# A nanobody at the surface of a pteridine diphosphokinase

The target was 2-amino-4-hydroxy-6-hydroxymethyldihydropteridine diphosphokinase from Clostridia, with the sequence: MVHEVFLGLGTNLGCREKNLRDALNKVRNHEKIFLERTSSIYETRPVGGPQGQPWFLNMVVQVKTYLKPHDLLRELKAIEKEMGRKPGVRFGPREIDLDILLFDSVTIKTDQLEIPHPRLKERAFVLVPLLEICPAARLPDGTLLKGVLEKLNPSLEDVVFYKGSPI

The starting binder was a 120-residue nanobody (VHH): QVQLQESGGGLVQAGGSLRLSCAASGSISNINNMGWYRQAPGKQRELVAHSNIAGGTLYADSVKGRFTISRDNAKNTVYLQMNSLKPEDTAVYYCNAIVFDGGYPTESYWGQGTQVTVSS

This is the structural model for those sequences.
Amino acid sequence: MVHEVFLGLGTNLGCREKNLRDALNKVRNHEKIFLERTSSIYETRPVGGPQGQPWFLNMVVQVKTYLKPHDLLRELKAIEKEMGRKPGVRFGPREIDLDILLFDSVTIKTDQLEIPHPRLKERAFVLVPLLEICPAARLPDGTLLKGVLEKLNPSLEDVVFYKGSPI
Amino acid sequence: QVQLQESGGGLVQAGGSLRLSCAASGSISNINNMGWYRQAPGKQRELVAHSNIAGGTLYADSVKGRFTISRDNAKNTVYLQMNSLKPEDTAVYYCNAIVFDGGYPTESYWGQGTQVTVSS
């Protein structure tokens, strides 16, 4: 069965553009992952996180795959590990986060995986790029994410266009 | 820019076979995924088959086991071998190529389409 999946990519450490490019290359060169669409890149203020955290670059991608949710998670964690800093810094920051945002109309809540992503409805920096590439996106319960973003009402400075996509 | 040209469509009896071809030209060095979608009258365009840069293949459940995608990188051409055709396979088949040009956004290109008609 072919699955439609939306992934969030985020980075706030090192060369942020290179980190996104390297992650996209690893995703598209994966035998079982079919990169279909990418959003523009947005620069975002860290909200609700530790004070003094650097600004993020965020984007969303659409992929297709036969991989089941936990198998996809394992592959994404492998990509994150390949891109992480070398040992010597316990609890050090990561150069890249790869999150499963939506997986078909599936709802999963386990110790290891929650789909839809648990903070999806609270994060303009995910909703804006997601709705760029899928304006009709819905939660599994049918709720339109466009309505969720409107209700969230982010300020103009929260999610700033950084670099365009030739969609 | 990428141009895509489909060929090989036509009329065939149920149980028959057709082979579709799609040749890519233009700025082809960054083609990532190639394959086919189809659209039947009154329906939305749906995935049929894709081939990715890593050699992976992806088939819609409705065609798996009957259709085979293959790719000739020397000719920048993708093929769809369609066996055991059914009237439900009647549609316009569109070649699709996804281009990834340096780690930033993908571009999607479409051919003009080729009609496949399967009579009972």
């Amino acid at each position: 069965m072919v699955h439609e999946v939306f992934l969030g990519l985020g980075t706030n450490l090192g060369c942020r553009e290179k980190n996104l490019r390297d992650a996209l290359n690893k995703v598209r060169n994966h035998e079982k992952i079919f990169l279909e669409r990418t959003s523009s890149i947005y620069e975002t203020r860290p909200v609700g996180g530790p004070q003094g955290q650097p600004w993020f670059l965020n984007m969303v991608v659409q992929v297709k795959t036969y991989l089941k949710p936990h198998d996809l998670l394992r592959e994404l964690k492998a990509i994150e590990k390949e891109m992480g800093r070398k040992p010597g810094v316990r609890f050090g920051p990561r150069e890249i986060d790869l999150d499963i945002l939506l997986f078909d109309s599936v709802t999963i809540k386990t110790d290891q995986l929650e789909i839809p992503h648990p903070r999806l409805k609270e994060r303009a920096f995910v909703l804006v790029p997601l709705l760029e590439i899928c304006p009709a996106a819905r939660l599994p319960d049918g709720t339109l994410l466009k309505g969720v973003l409107e209700k969230l009402n982010p300020s103009l400075e929260d999610v700033v266009f950084y670099k365009g996509s030739p969609i | 820019q990428v141009q895509l040209q489909e060929s090989g469509g036509g009329l065939v009896q149920a149980g028959g076979s057709l082979r579709l071809s799609c040749a890519a030209s233009g700025s082809i060095s960054n083609i990532n995924n190639m394959g086919w979608y189809r659209q039947a009258p009154g329906k939305q365009r749906e995935l049929v088959a894709h081939s990715n840069i890593a050699g992976g293949t992806l088939y819609a459940d409705s065609v798996k086991g009957r259709f085979t995608i293959s790719r000739d990188n020397a000719k920048n051409t993708v093929y769809l071998q369609m066996n055991s055709l059914k009237p439900e396979d009647t549609a316009v088949y569109y070649c699709n190529a996804i281009v990834f040009d340096g780690g930033y956004p993908t571009e999607s290109y479409w051919g003009q389409g080729t009609q496949v008609t399967v009579s009972s």

The site spanned a target helix bearing R28 and N29, the loop after it, and neighboring strands. The binder's CDR1 reached target R28 and L35, CDR2 lay across target F34 toward Y66, and CDR3 extended past target T38 to I41. Numbering is sequential along each chain, with no antibody scheme applied.

All structures and binding outcomes here were computed, not measured. Each step made substitutions in the incumbent, the best binder up to that point, and was compared with it.

## The target's 30–33 loop and the middle of CDR3

In step 1, N52T/G102L, the modelled interface deteriorated sharply. Binder N52 had hydrogen-bonded to the backbone of target H30, E31 and I33 while resting against F34, and binder G102 had only grazed target R21. The variant could not be placed reliably, so its contacts are unknown. Threonine may be too short to reproduce the amide's bonds, although the leucine could also have contributed. The starting design was kept.

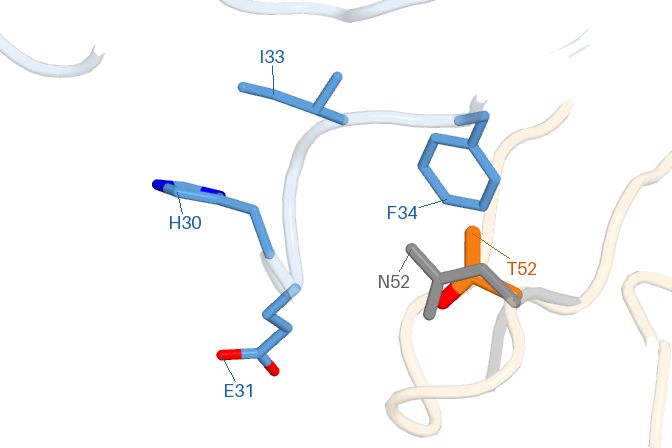
N52T overlaid on the earlier design's pose beside target H30, E31, I33 and F34, with the old side chain in gray, the new one in orange and target residues in blue. Only one of the repeated predictions is pictured each time, with dashes for its possible hydrogen bonds; only those that persist from model to model count as bonds in the text.

Step 2, Y104L/P105F, was predicted to bind more tightly. Binder Y104 had leaned on target I41; leucine kept that contact, added L20 and R21, and formed a hydrogen bond from its backbone to T38. Binder P105 had merely brushed the target, whereas phenylalanine lay against S39, S40, I41 and K163 through S165. Binder Y37 also gained a bond to target K64, although binder H50 left target F34. Greater burial of nonpolar side chains probably explains the gain, which belonged to the pair. This variant became the incumbent.

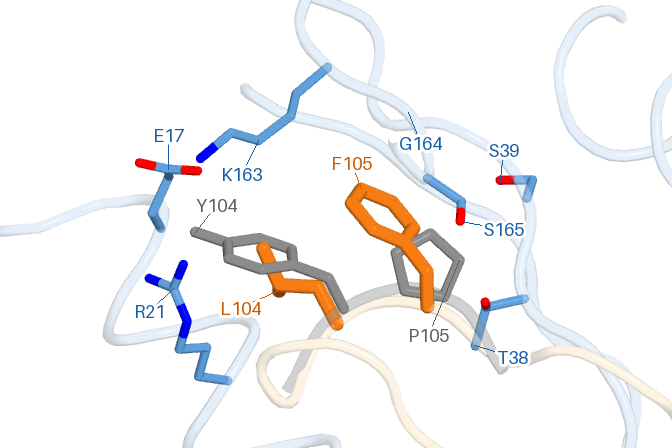
Y104L/P105F with target E17, R21, T38, S39 and K163 through S165.

## Binder positions 54–58 and the target's C-terminal tail

The pair L58F/G102N in step 3 was predicted to be deleterious and was not retained. Binder L58 had nestled among target V2, F34, K64, T65 and Y66; phenylalanine missed T65. Binder Y37 lost its bonds to target E36 and K64, and binder N52 its bond to target E31. Asparagine at 102 simply kept the glycine's backbone bond to target R21. The larger ring may have shifted this side of the nanobody away from its polar partners.

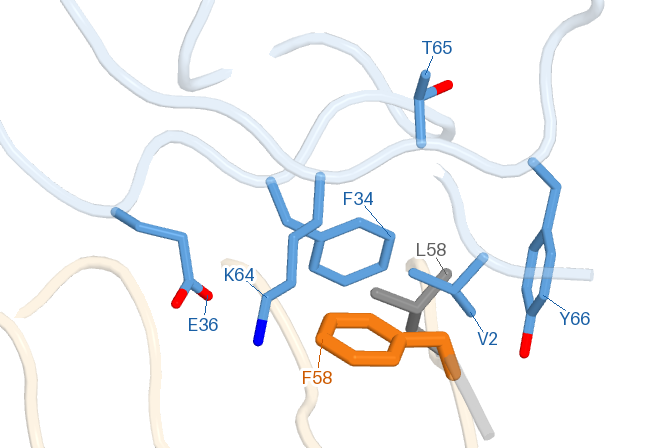
L58F among target V2, F34, E36, K64, T65 and Y66.

With T57L/D101I in step 4, the modelled interface improved. Binder D101 had lacked a persistent partner, but isoleucine settled against target P166 and I167, a nonpolar patch better suited to hydrocarbon than to a carboxylate. Leucine at 57, like threonine, only skimmed target F34 and Y66. Binder T106 gained contact with target E36, though it lost a bond to T38. The contacts point to I101 as the likelier source of the gain, but it was never tested alone. Both substitutions entered the incumbent.

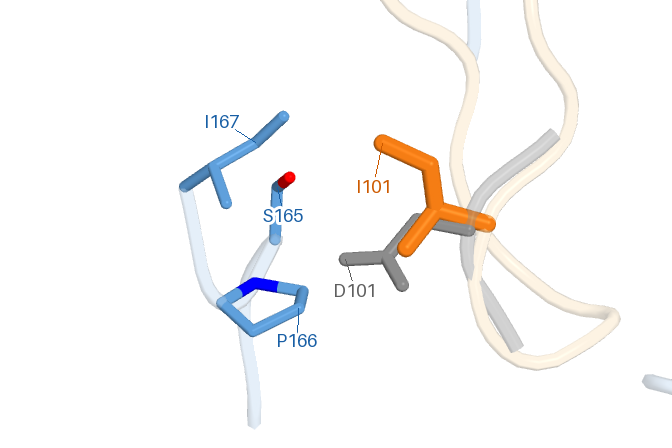
D101I beside target S165, P166 and I167.

Step 5 introduced L57M/L58V, which was predicted to bind much more weakly. Methionine at 57 remained peripheral. Valine at 58 still met target V2, F34 and Y66 but no longer reached K64 or T65, and the bond from binder Y37 to target K64 disappeared again. The shorter side chain probably underfilled the space that leucine occupied. The incumbent stood.

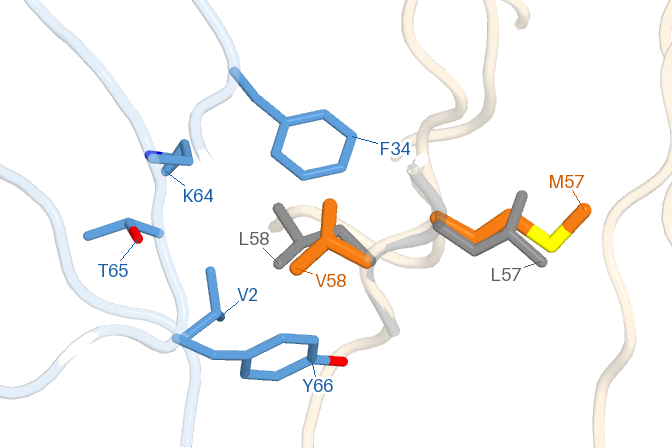
L57M/L58V with target V2, F34, K64, T65 and Y66.

A54R/L57T, in step 6, was predicted to be neutral. Arginine touched target N29 and E31 just as alanine had, forming no salt bridge despite the nearby glutamate. Restoring threonine at 57 left the same glancing contact, consistent with a minor role for that position. Neither substitution was carried forward.

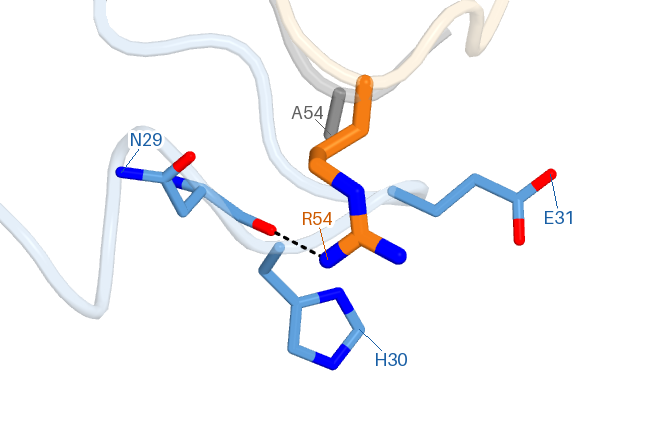
A54R beside target N29, H30 and E31.

In step 7, G55P/G102E was predicted to be severely damaging. Binder residue 55 made no lasting target contact as either glycine or proline. Glutamate at 102 gained a salt bridge to target K163, a contact with P166 and a backbone bond to R21, while binder D61 lost target M1 and binder E107 lost target I167. These contacts do not explain so large a decline. Either glycine may have allowed a loop conformation that its replacement strained, and both were kept.

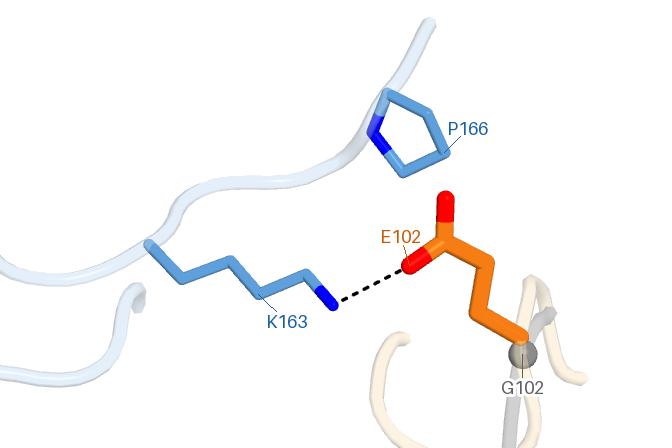
G102E with target K163 and P166.

## CDR3 along the target's 35–38 strand

The modelled interface deteriorated with G103Q/T106Q in step 8. Glutamine at 103 hydrogen-bonded to target R21, which glycine had scarcely reached. Binder T106 had bonded to the backbone of target E36 and T38; the longer glutamine bonded to that of L35 instead. Binder N32 lost its bond to target R28 and binder L104 its backbone bond to target T38, although binder N33 gained one to target E36. Threonine's short reach may be what holds the loop close to this strand. The variant was set aside.

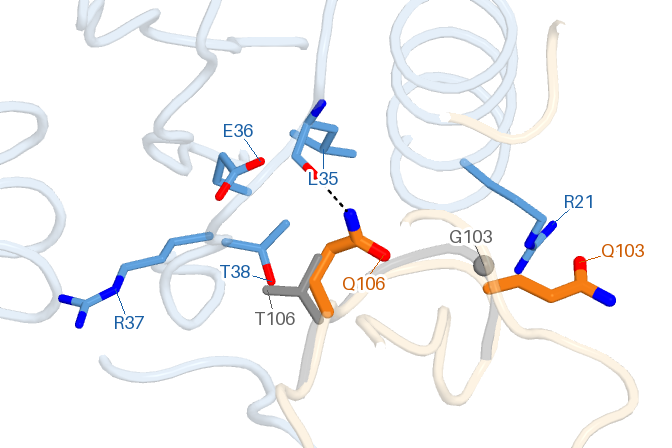
G103Q/T106Q with target R21 and L35 through T38.

Step 9, N30G/E107V, was predicted to be tolerated, without displacing the incumbent. Binder position 30 had no stable partner before or after. Valine at 107 touched target I167 as glutamate had, suggesting that this contact did not need a charge. Binder D61 slipped away from target M1 with little apparent cost.

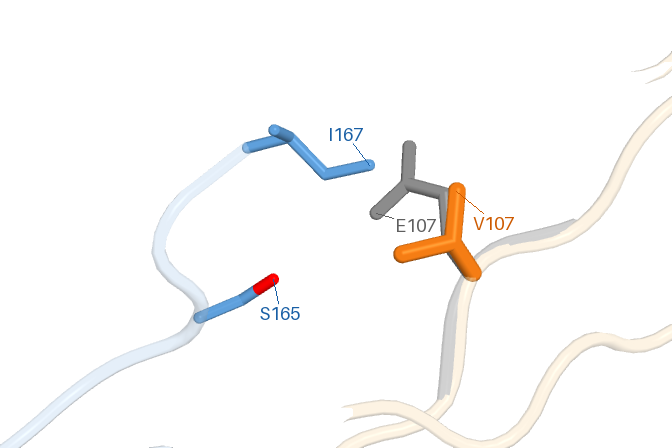
E107V beside target S165 and I167.

## The target helix and adjoining surfaces

The variant in step 10, N52R/Y59R, was predicted to bind more weakly and was discarded. Arginine at 52 preserved the asparagine's bonds to the backbone of target H30 and I33 and added one to that of R28. Around it, however, binder N32, N33 and I53 lost interactions with target R28, L35 and N29, respectively. The long side chain may have gained its bond by displacing its neighbors. Binder position 59 still bonded to target Y66 through its backbone.

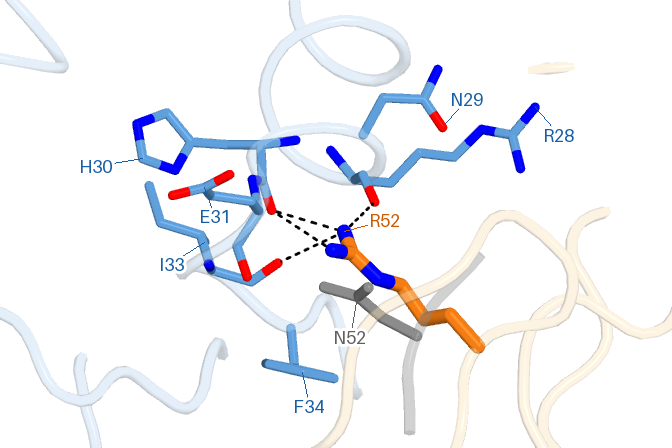
N52R with target R28 through E31, I33 and F34.

F100L/L104F left the modelled interface essentially unchanged in step 11. Binder F100 had covered target L24, R28 and L35, whereas leucine reached only R28. Phenylalanine at 104 retained the leucine's contacts and extended to target E17 and L24. Moving the ring between the two positions may have balanced a loss with a gain on the same helix. The incumbent was retained.

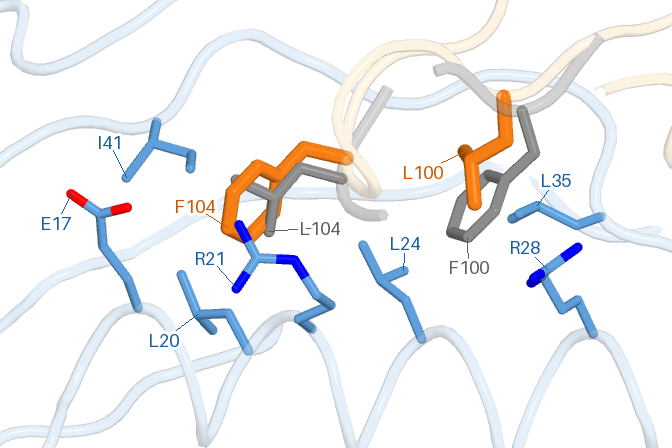
F100L/L104F against target E17, L20, R21, L24, R28, L35 and I41.

For F105W/T106R, in step 12, the prediction was strongly deleterious. Tryptophan kept the phenylalanine's partners and added target P166, but binder I101 lost that same residue, perhaps through crowding. Arginine at 106 retained the bond to the backbone of target E36, lost threonine's bonds with T38 and brought a positive charge close to target R37. Repulsion and a poorer fit to the strand are plausible causes. Neither substitution was kept.

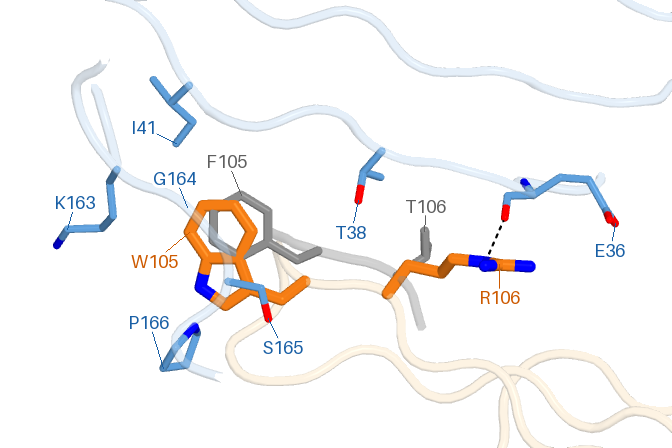
F105W/T106R with target E36, T38, I41 and K163 through P166.

## Target F34, Y66 and the flanks of the site

Step 13 combined N52I/L58F, and the modelled interface deteriorated greatly. No dependable binding pose emerged. Isoleucine lacks the polar group with which binder N52 engaged the target's loop backbone, while phenylalanine enlarged the other binder residue resting on target F34. Disturbing both together may have unseated CDR2. The incumbent remained in place.

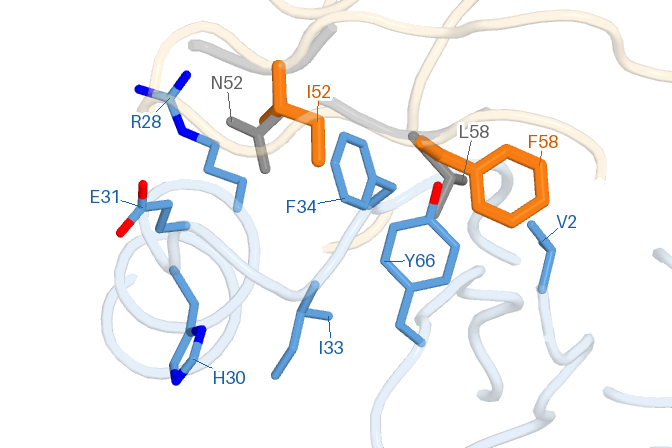
N52I/L58F overlaid on the earlier design's pose, with target V2, R28, H30, E31, I33, F34 and Y66.

Y59F/I101Y was predicted to be neutral in step 14 and was not adopted. The bond from binder position 59 to target Y66 survived, as expected of a backbone interaction that does not use the tyrosine hydroxyl. Tyrosine at 101 kept target I167 but gave up P166, suggesting some latitude in how this patch could be covered.

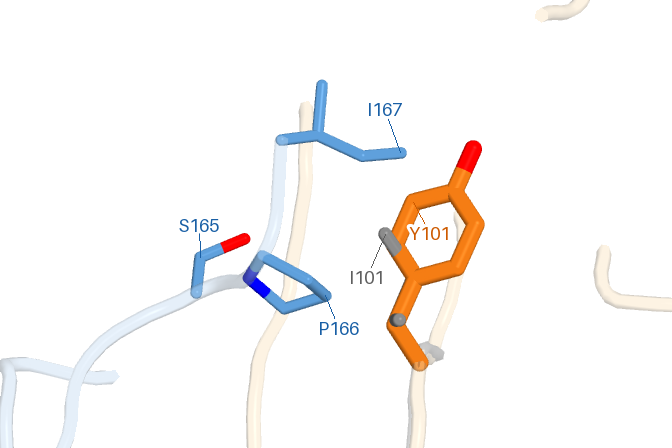
I101Y beside target S165, P166 and I167.

In step 15, L58F/F105Y was predicted to be damaging. Tyrosine at 105 preserved the phenylalanine's contacts and added a hydrogen bond to the backbone of target K163. At binder position 58, the ring shifted toward target K32 and I33, abandoning V2, K64 and T65. Binder N33 and H50 gained contact with target F34, but binder N52 lost it, and binder Y37 again lost its bond to target K64. This rearrangement probably outweighed the added bond, and the incumbent was unchanged.

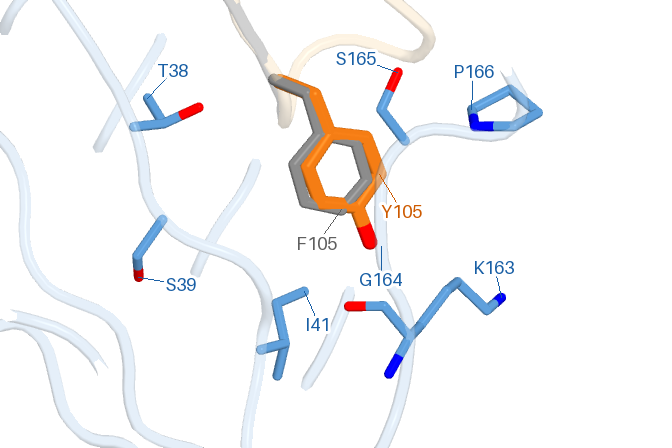
F105Y with target T38, S39, I41 and K163 through P166.

S51K/L58A, in step 16, was predicted to bind far more weakly and was dropped. The variant had no trustworthy pose. Alanine removed most of the side chain that had spanned target V2, F34 and K64 through Y66, while lysine put a long, charged group where serine had lain just within reach of target F34. Either could have disrupted the fit.

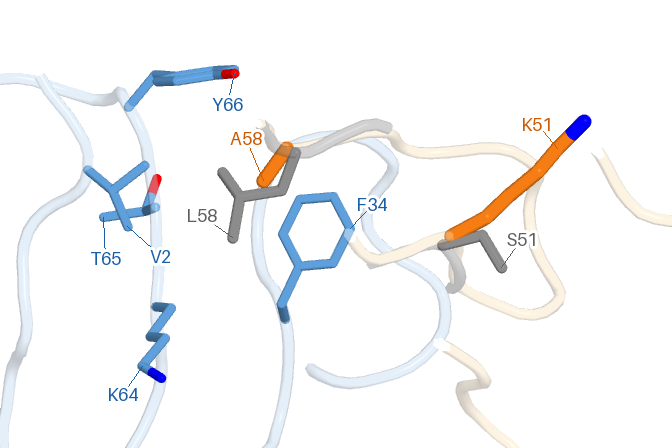
S51K/L58A overlaid on the earlier design's pose, with target V2, F34, K64, T65 and Y66.

## The interface as a whole

The best design was the incumbent established in step 4, carrying T57L/D101I/Y104L/P105F. It had a confidently modelled interface and was predicted to bind much more tightly than the starting nanobody.

Its sequence was: QVQLQESGGGLVQAGGSLRLSCAASGSISNINNMGWYRQAPGKQRELVAHSNIAGGLLYADSVKGRFTISRDNAKNTVYLQMNSLKPEDTAVYYCNAIVFIGGLFTESYWGQGTQVTVSS

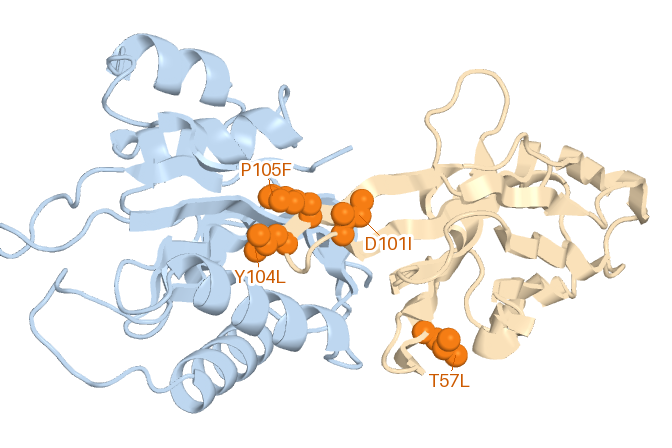
The final complex, with the target in pale blue, the binder in pale orange and side chains that differ from the start as orange spheres.

The predictions favored nonpolar side chains in CDR3: leucine at binder position 104 against target L20, R21 and I41, phenylalanine at 105 against I41 and K163 through S165, and isoleucine at 101 against P166 and I167. Aromatic alternatives at 101 and 104 were tolerated in the pairs tested. Binder F100 covered target L24, R28 and L35, supported by CDR1 bonds from N32 and N33 to target R28 and L35.

Elsewhere, size appeared more critical. The predictions favored compact polar residues at binder N52 and T106 to bond with the target backbone, and leucine at 58 between target F34 and Y66. Every modelled replacement of L58 with a reliable pose lost the bond from binder Y37 to target K64. Binder positions 30, 54, 57, 59 and 107 appeared more permissive.

Because substitutions came in pairs, individual blame remained an inference. On that basis, the predictions argued against resizing L58, replacing N52 or G102, putting proline at 55, or lengthening T106, particularly with a positive charge near target R37. An added hydrogen bond or salt bridge was not predicted to pay when established contacts were lost along with it.